User: The target is acyl dehydratase: MTDRYFEDYVPGSTHEFGNVKVTEAEIVEFATRYDPQPFHVDAAAAADGPFGGLIASGWHTASLMMRLLADNYLSPVSSLGSPGIDELRWPKPVRPGDELRLRVHVVESRPSKSKPDRGLVRSRIELLNQDEEIVFSALALNFVLRR
The starting nanobody is: EVQLVESGGGLVQPGGSLRLSCAASGFTFSKHNMYWVRQAPGKGLEWVATIFSDGDDTYYVDSVKGRFTISRDNAKKSLYLQMNSLRAEDTAVYYCARLRDSGGNKTILVTQDAYRGQGTLVTVSS

Predicted starting complex, target first:
């Protein structure tokens, strides 16, 4: 676990973290609860569907990104949550057996004008599969305490 | 072998413009994010701008926003920096940069972990 504060998010830096493996059981479990479309919960229906097989919900993929982000990029000593996400994309599906790694580019950082104890960090977040294909991207904002 | 060759620097008056170029070879240019970094006299390297490999996203250090434009031509394996409204504080050696492989590091800094060329000197003097 890294003790990272606002000043440690340097614009122009890239942070890489791996890996999470995605299982069929996890795909069905998540989607049964939160996104129960047939191609996320039913392998037989998915095989006849538009994706030719079971795929993870896009929101499951985003949750996997968030887990890697929270464990590696954000820090419990400084993270103050997010005011929002400017962009979410799912360029390619995530399938059972995929291994995903996180890549984060710090694209901006600036002190908060209204709250001097913190800053705002803008990050371009990517998940990549075992074939180095981007399966998820986001442009995200986080409030982070200053040292 | 990764090679980056910068050109286009020179002496210019405040408020003037220059266009820097970088010729890249020894790697698949279109697959790599590209960067400009600079080093003012007596100072460390500073990140200036990033352009992502698909050419859609660009980002800049605050001090150059609105004045500098990074661009690329993947067919020509070339990177550019259009610098307008130049100020004395823009005086520096400018380097074209490409990140090295992480090598097991979890954080890669373009000011430390990059291939760079020889640089091109920009002098802004009244």
């Amino acid at each position: 676990m890294t003790d990272r504060y606002f000043e440690d998010y340097v614009p122009g830096s890239t942070h890489e973290f791996g890996n999470v493996k995605v299982t069929e059981a996890e795909i069905v479990e998540f989607a049964t609860r939160y996104d129960p479309q047939p191609f996320h919960v039913d392998a037989a229906a998915a095989a006849d569907g538009p994706f030719g097989g079971l795929i993870a919900s896009g929101w499951h993929t985003a949750s996997l990104m968030m887990r890697l982000l929270a464990d590696n990029y954000l820090s419990p000593v400084s993270s103050l949550g997010s005011p929002g996400i400017d962009e979410l994309r799912w360029p390619k599906p995530v399938r059972p057996g995929d291994e995903l790694r996180l890549r984060v580019h710090v694209v901006e950082s600036r002190p908060s004008k209204s709250k001097p104890d913190r800053g705002l960090v803008r990050s371009r977040i990517e998940l990549l599969n075992q074939d180095e294909e981007i399966v998820f991207s986001a442009l995200a904002l986080n409030f982070v305490l200053r040292r | 072998e990764v090679q980056l060759v910068e050109s286009g620097g020179g002496l210019v008056q405040p408020g003037g413009s220059l266009r820097l170029s970088c010729a890249a070879s020894g790697f698949t240019f279109s697959k790599h994010n590209m960067y400009w970094v600079r080093q003012a006299p007596g100072k460390g390297l500073e990140w200036v701008a990033t352009i992502f490999s698909d050419g859609d996203d660009t980002y800049y250090v605050d001090s150059v926003k609105g004045r500098f434009t990074i661009s690329r031509d993947n067919a020509k394996k070339s990177l550019y920096l259009q610098m307008n409204s130049l100020r004395a504080e823009d005086t520096a050696v400018y380097y074209c940069a490409r990140l090295r492989d992480s090598g097991g590091n979890k954080t890669i800094l373009v000011t430390q972990d990059a291939y760079r060329g020889q640089g091109t000197l920009v002098t802004v003097s009244s």

Model: Every structure and binding outcome discussed here comes from computation rather than experiment.

User: The first design makes F52W, Y59F and I108H in the binder. F52 rests on target H105, V107 and R124, Y59 on V107, and I108 pairs backbones with T14. What happens?

Model: The combination is predicted to be very harmful. No reliable pose emerges, so contacts cannot tell us which mutation is responsible.

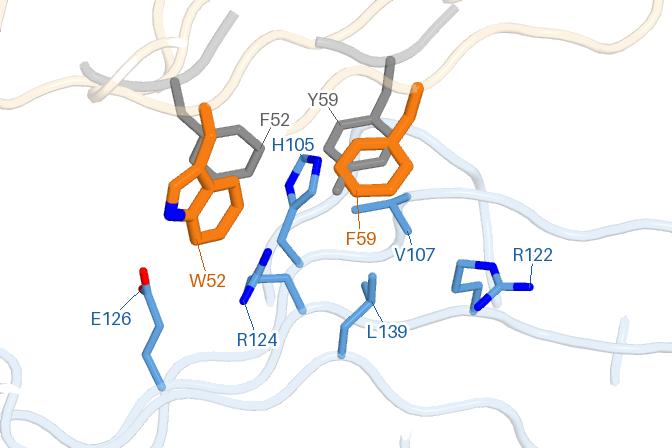
F52W and Y59F near target H105, V107 and R124, with old side chains gray, new ones orange and target residues blue. Each close-up shows one of several predicted models, with close polar atoms joined by dashes; a bond that most other predictions lack is treated as absent in the text.

User: What about F52I, L109N and V110D? The latter two positions, in CDR3, touch target S13 and G12.

Model: This design is far less likely to bind, by the model. Its placement is uncertain, though losing two nonpolar side chains along the target strand may contribute.

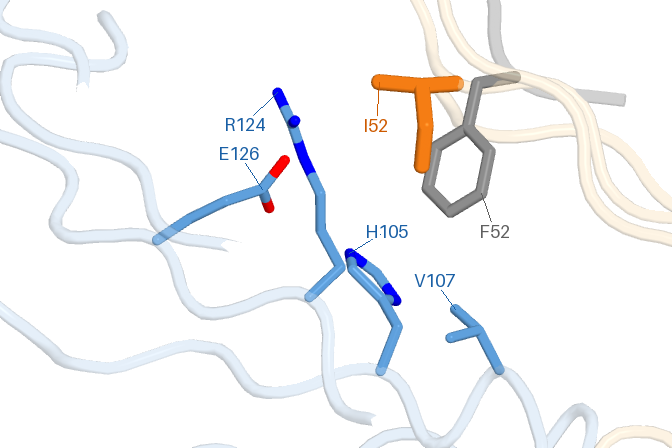
F52I beside target H105, V107 and R124.

User: And D54Y with L109Y? D54, in CDR2, only grazes target R124, while L109 lies against S13.

Model: These are expected to enhance affinity, and both enter the best design so far. Y54 contacts target R89, P91, I134 and S137, and its backbone hydrogen-bonds to R124. Y109 stays on S13, while binder N105 gains a backbone bond with target E16. The ring at 54 plausibly covers surface that aspartate cannot reach, though neither mutation is tested alone.

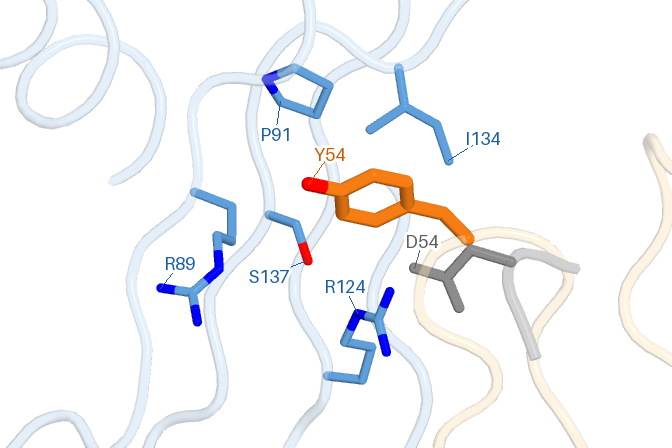
D54Y among target R89, P91, I134 and S137, with the old binder overlaid on the new pose.

User: Next come Y59H, L99Y and S102G. Y59 touches target V107, L99 touches T14, and S102 hydrogen-bonds to E16.

Model: Predicted affinity falls far below the best design so far. H59 adds target L139, Y99 hydrogen-bonds to E16 and R103, and G102 bonds to E16 through its backbone. However, binder V110 loses its backbone bond with target G12, I108 loses packing against T14, and binder D101 nears the similarly charged E16. Disturbed strand pairing and repulsion may outweigh the gains.

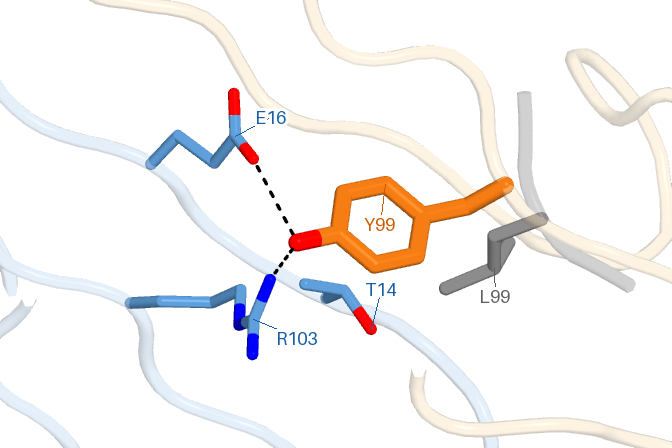
L99Y beside target T14, E16 and R103.

User: How about Y54F, L99I and Y109R, at the contacts with the target's P91 patch, T14 and S13?

Model: They are expected to reduce affinity sharply. F54 loses target I134, I99 keeps T14, and R109 only brushes D8, V10 and S13. Binder N105 also loses its backbone bond. Looser packing may be the cause.

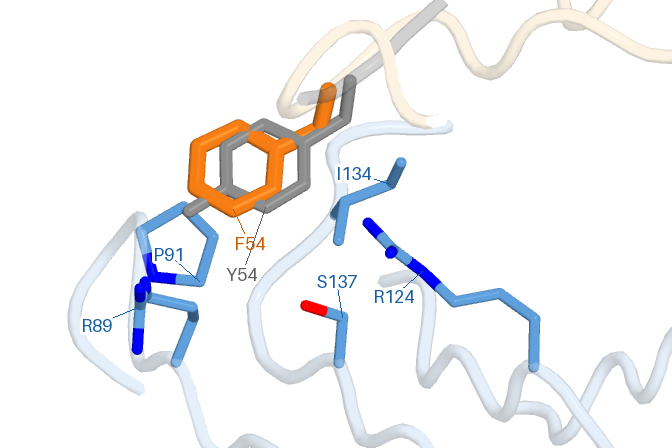
Y54F among target R89, P91, I134 and S137.

User: What of F52E and S102K? F52 covers target H105, V107 and R124, and S102 bonds to E16.

Model: The pair is predicted to be harmless but no improvement, so it is not kept. E52 forms a salt bridge with target R124, perhaps offsetting the lost ring contacts, reduced packing by binder Y54 and L99, and K102's faint contact with E16.

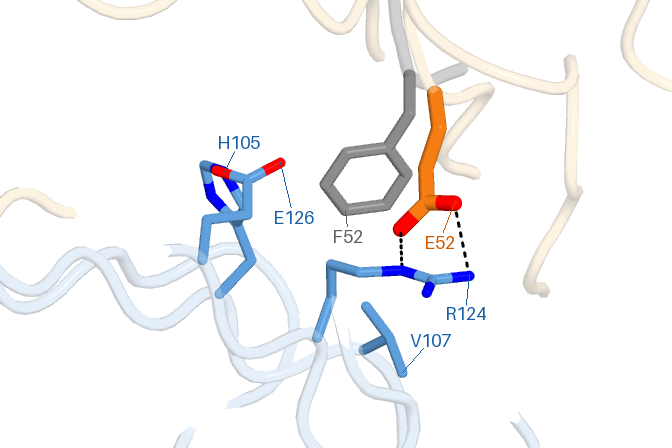
F52E near target H105, V107 and R124.

User: Consider D57N, L99Y and T107F. D57 forms a salt bridge with target R124 but sits near acidic E87, L99 touches T14, and T107 hydrogen-bonds to H15.

Model: By the model, binding becomes much less likely. N57 keeps just a hydrogen bond to target R124, Y99 again reaches E16 and R103, and F107 contacts R4, Y9, H15, F17 and Y73. Yet binder N105, K106 and V110 lose their backbone bonds, suggesting that the added bulk pries CDR3 off the strand.

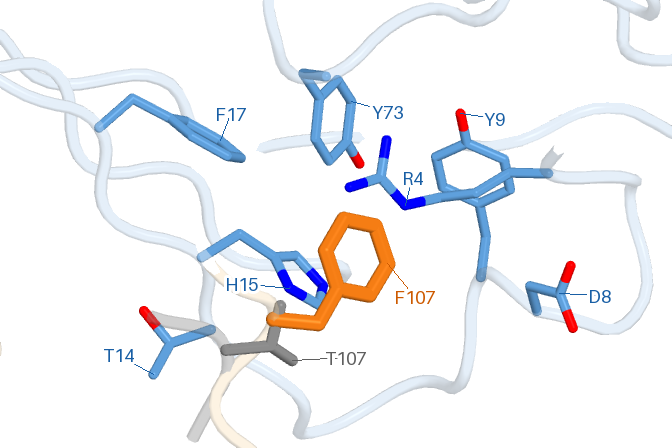
T107F among target R4, Y9, H15, F17 and Y73.

User: And G55N, K106I and Y109R? G55 has no lasting contact, K106 pairs backbones with target E16, and Y109 touches S13.

Model: A large drop in affinity is expected, with no dependable pose. Y109R is shared with an earlier unfavorable design, making it a suspect without isolating it.

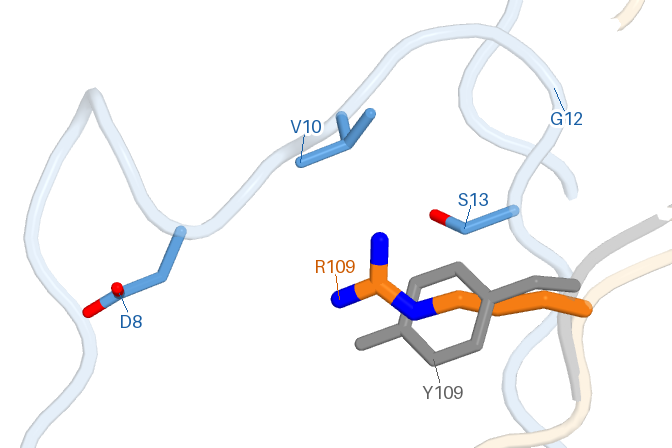
Y109R near target D8, V10 and S13.

User: Suppose F52H and Y109K replace the rings lying on target V107 and S13?

Model: That is predicted to be very harmful. The model cannot place the binder, but a flexible, charged lysine may substitute poorly for tyrosine's flat surface.

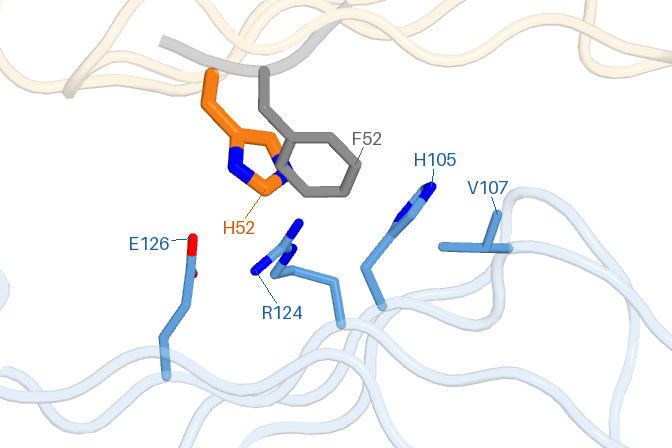
F52H beside target H105, V107 and R124.

User: What about F52V, Y54H and K106F, where the binder meets target V107, P91 and E16, respectively?

Model: Modelled binding is far less likely than for the best design so far. There is no trustworthy pose to explain it, though shrinking both CDR2 aromatics could cost packing.

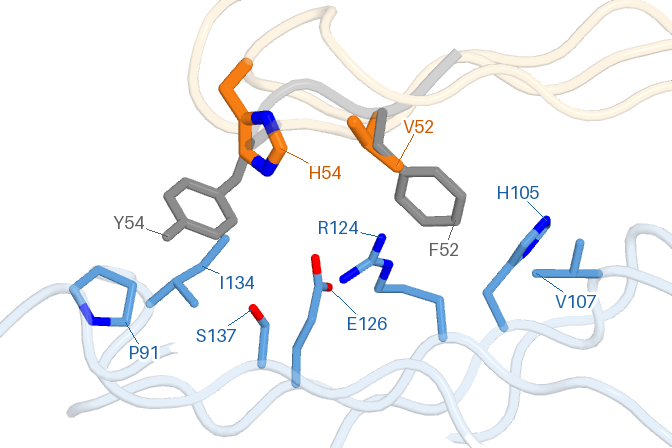
Y54H and F52V near target P91, V107, R124 and I134.

User: Next are D57P, G104Y and I108V. D57 pairs with target R124, G104 skims E16, and I108 lies along T14.

Model: These are expected to reduce affinity greatly, and the pose is unresolved. Proline cannot form the salt bridge, and replacing glycine may restrict CDR3.

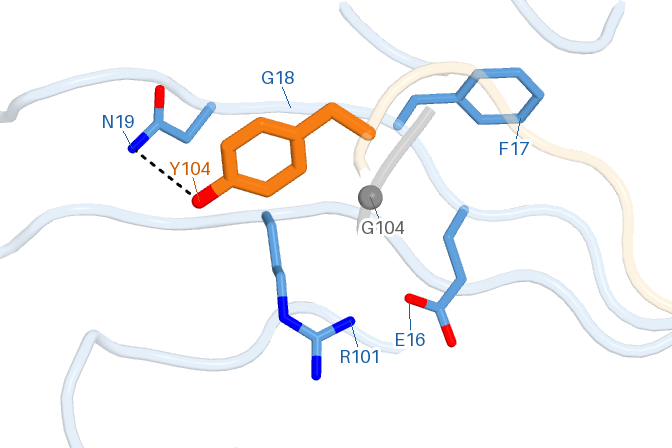
G104Y near target E16, F17 and G18.

User: And D57P with F52M and Y109A, changing contacts with target R124, H105 and S13?

Model: This too is predicted to be very harmful, leaving no clear pose. Removing an acid and two rings may strip away too much of the interface.

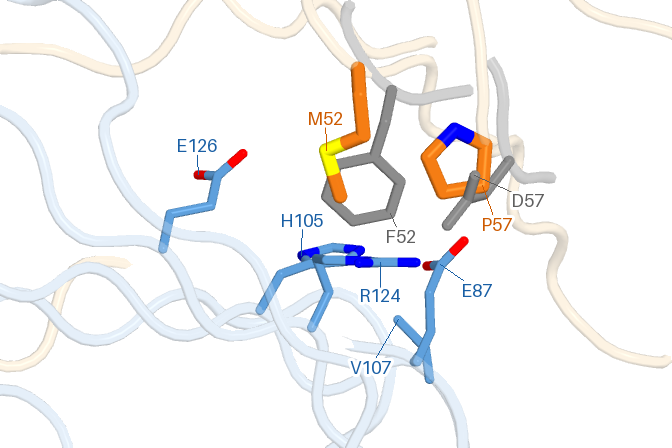
F52M and D57P near target E87, H105 and R124.

User: How do K106V, I108L and V110P fare? The old residues pair backbones with target E16, T14 and G12.

Model: They are predicted to be helpful, and all join the best design so far. V106 and L108 retain their backbone bonds, and V106 also packs against target E16. P110 still touches G12, without the bond. Valine's preference for strands and proline's rigidity may steady the loop, but several other contacts disappear, so contacts alone do not explain the gain.

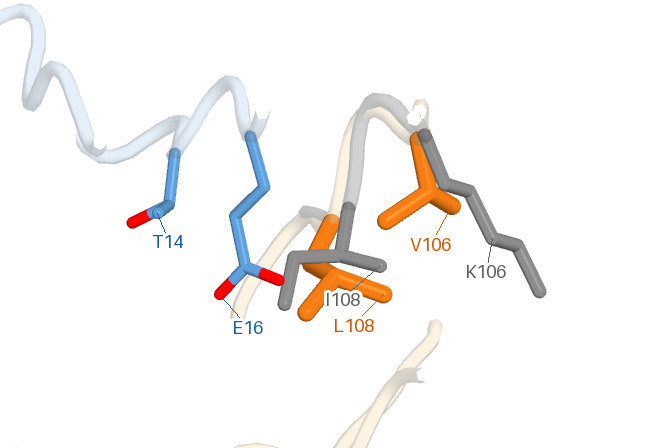
I108L and K106V beside target T14 and E16.

User: What about G55L, D56G and Q112R? None of the old residues touches the target consistently.

Model: The set is expected to enhance affinity and is carried forward. L55 lies against target R89, and binder D57 is no longer close to target E87. G56 and R112 make no stable contact. Added packing and less repulsion could both contribute.

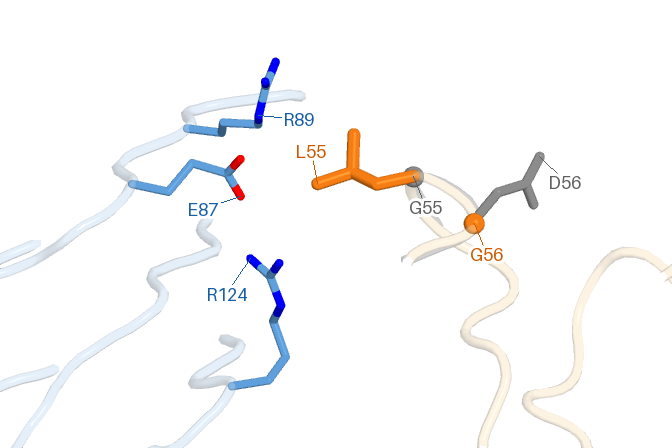
G55L and D56G near target E87, R89 and R124.

User: Then Y54G, Y59L and N105R? Y54 covers target P91, I134 and S137, Y59 touches V107, and N105 now touches F17 and bonds to G18's backbone.

Model: The model makes this design much less likely to bind and finds no convincing pose. Losing both tyrosine surfaces is a plausible cause.

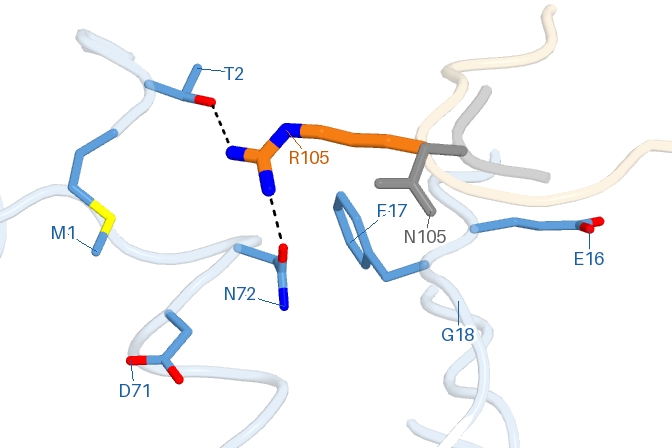
N105R near target F17, G18 and N72.

User: And F52Y, S102N and Y109M? F52 meets target H105, V107 and R124, S102 bonds to E16, and Y109 touches V10 and S13.

Model: Expected affinity drops steeply. M109 keeps both contacts, but Y52 loses target V107, N102 loses the hydrogen bond, and binder V106 stops packing against E16. A looser hold on E16 may contribute, although the earlier F52E and S102K design tolerates similar losses.

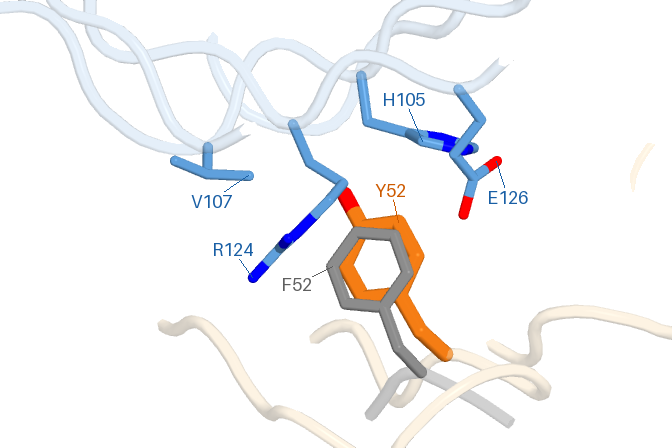
F52Y beside target H105, V107 and R124.

User: What follows from L99D, V106T and R112Q? L99 now only grazes target T14, V106 packs and pairs with E16, and R112 has no regular partner.

Model: They are predicted to be very harmful, and no pose is secure. Aspartate at 99 might repel target E16, while threonine makes a packing position more polar.

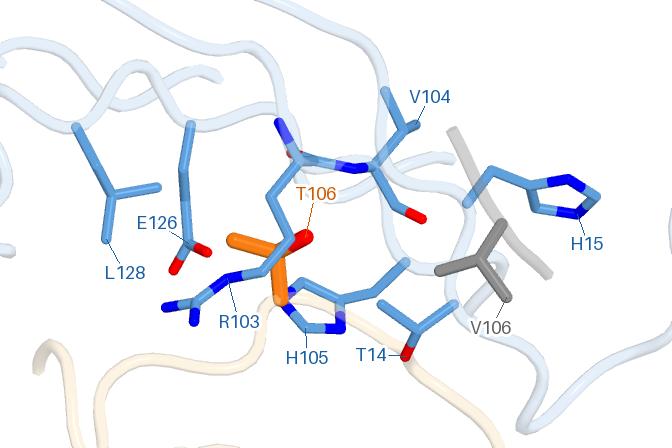
V106T overlaid on the earlier design's pose, with target T14, H15 and R103.

User: And L55N, Y59F and G104E? L55 rests on target R89, Y59 on V107, and G104 skims E16.

Model: These are expected to reduce affinity substantially. F59 adds target L139, but N55 loses R89, and E104 hardly contacts E16. Binder D57 and D62 approach target E87 and E108, so lost packing and repulsion between acids may be responsible.

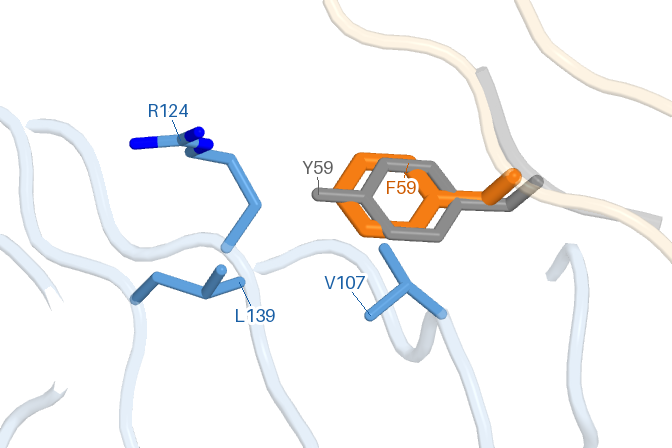
Y59F near target V107, R124 and L139.

User: Which design is best overall, and what does this target want?

Model: The best carries D54Y, G55L, D56G, K106V, I108L, L109Y, V110P and Q112R. It has a confidently modelled interface and is predicted to be far more likely to bind than the start: EVQLVESGGGLVQPGGSLRLSCAASGFTFSKHNMYWVRQAPGKGLEWVATIFSYLGDTYYVDSVKGRFTISRDNAKKSLYLQMNSLRAEDTAVYYCARLRDSGGNVTLYPTRDAYRGQGTLVTVSS

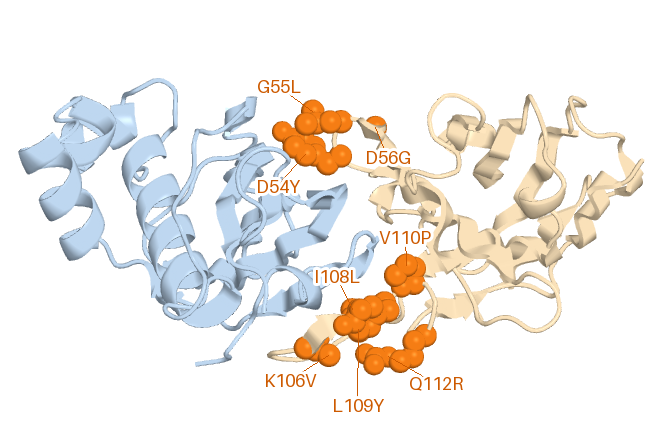
The final complex, with the target pale blue, the binder pale orange and mutated side chains as orange spheres.

The predictions favor a CDR3 that runs along the target's G12 to F17 strand. Aliphatic residues at binder 106 and 108 pair backbones with target E16 and T14. Small polar residues at binder 102, 105 and 107 hydrogen-bond to target E16, G18 and H15, while Y109 and P110 cover target V10, S13 and G12.

In CDR2, they favor tyrosine at 54 against target P91, I134 and S137, leucine at 55 against R89, and an acid at 57 for R124. Binder F52 and Y59 cover target V107, although glutamate at 52 is tolerated alongside S102K. Framework W47 touches target P11 and G12, and K65 forms a salt bridge with target E108, but neither is varied.

The predictions disfavor bulk at binder 99 or 107 that comes at the cost of backbone bonds, positive charge at 109, loss of the acid at 57, and acids brought near target E16, E87 or E108. Because the mutations come in groups, these preferences for individual positions remain inferences.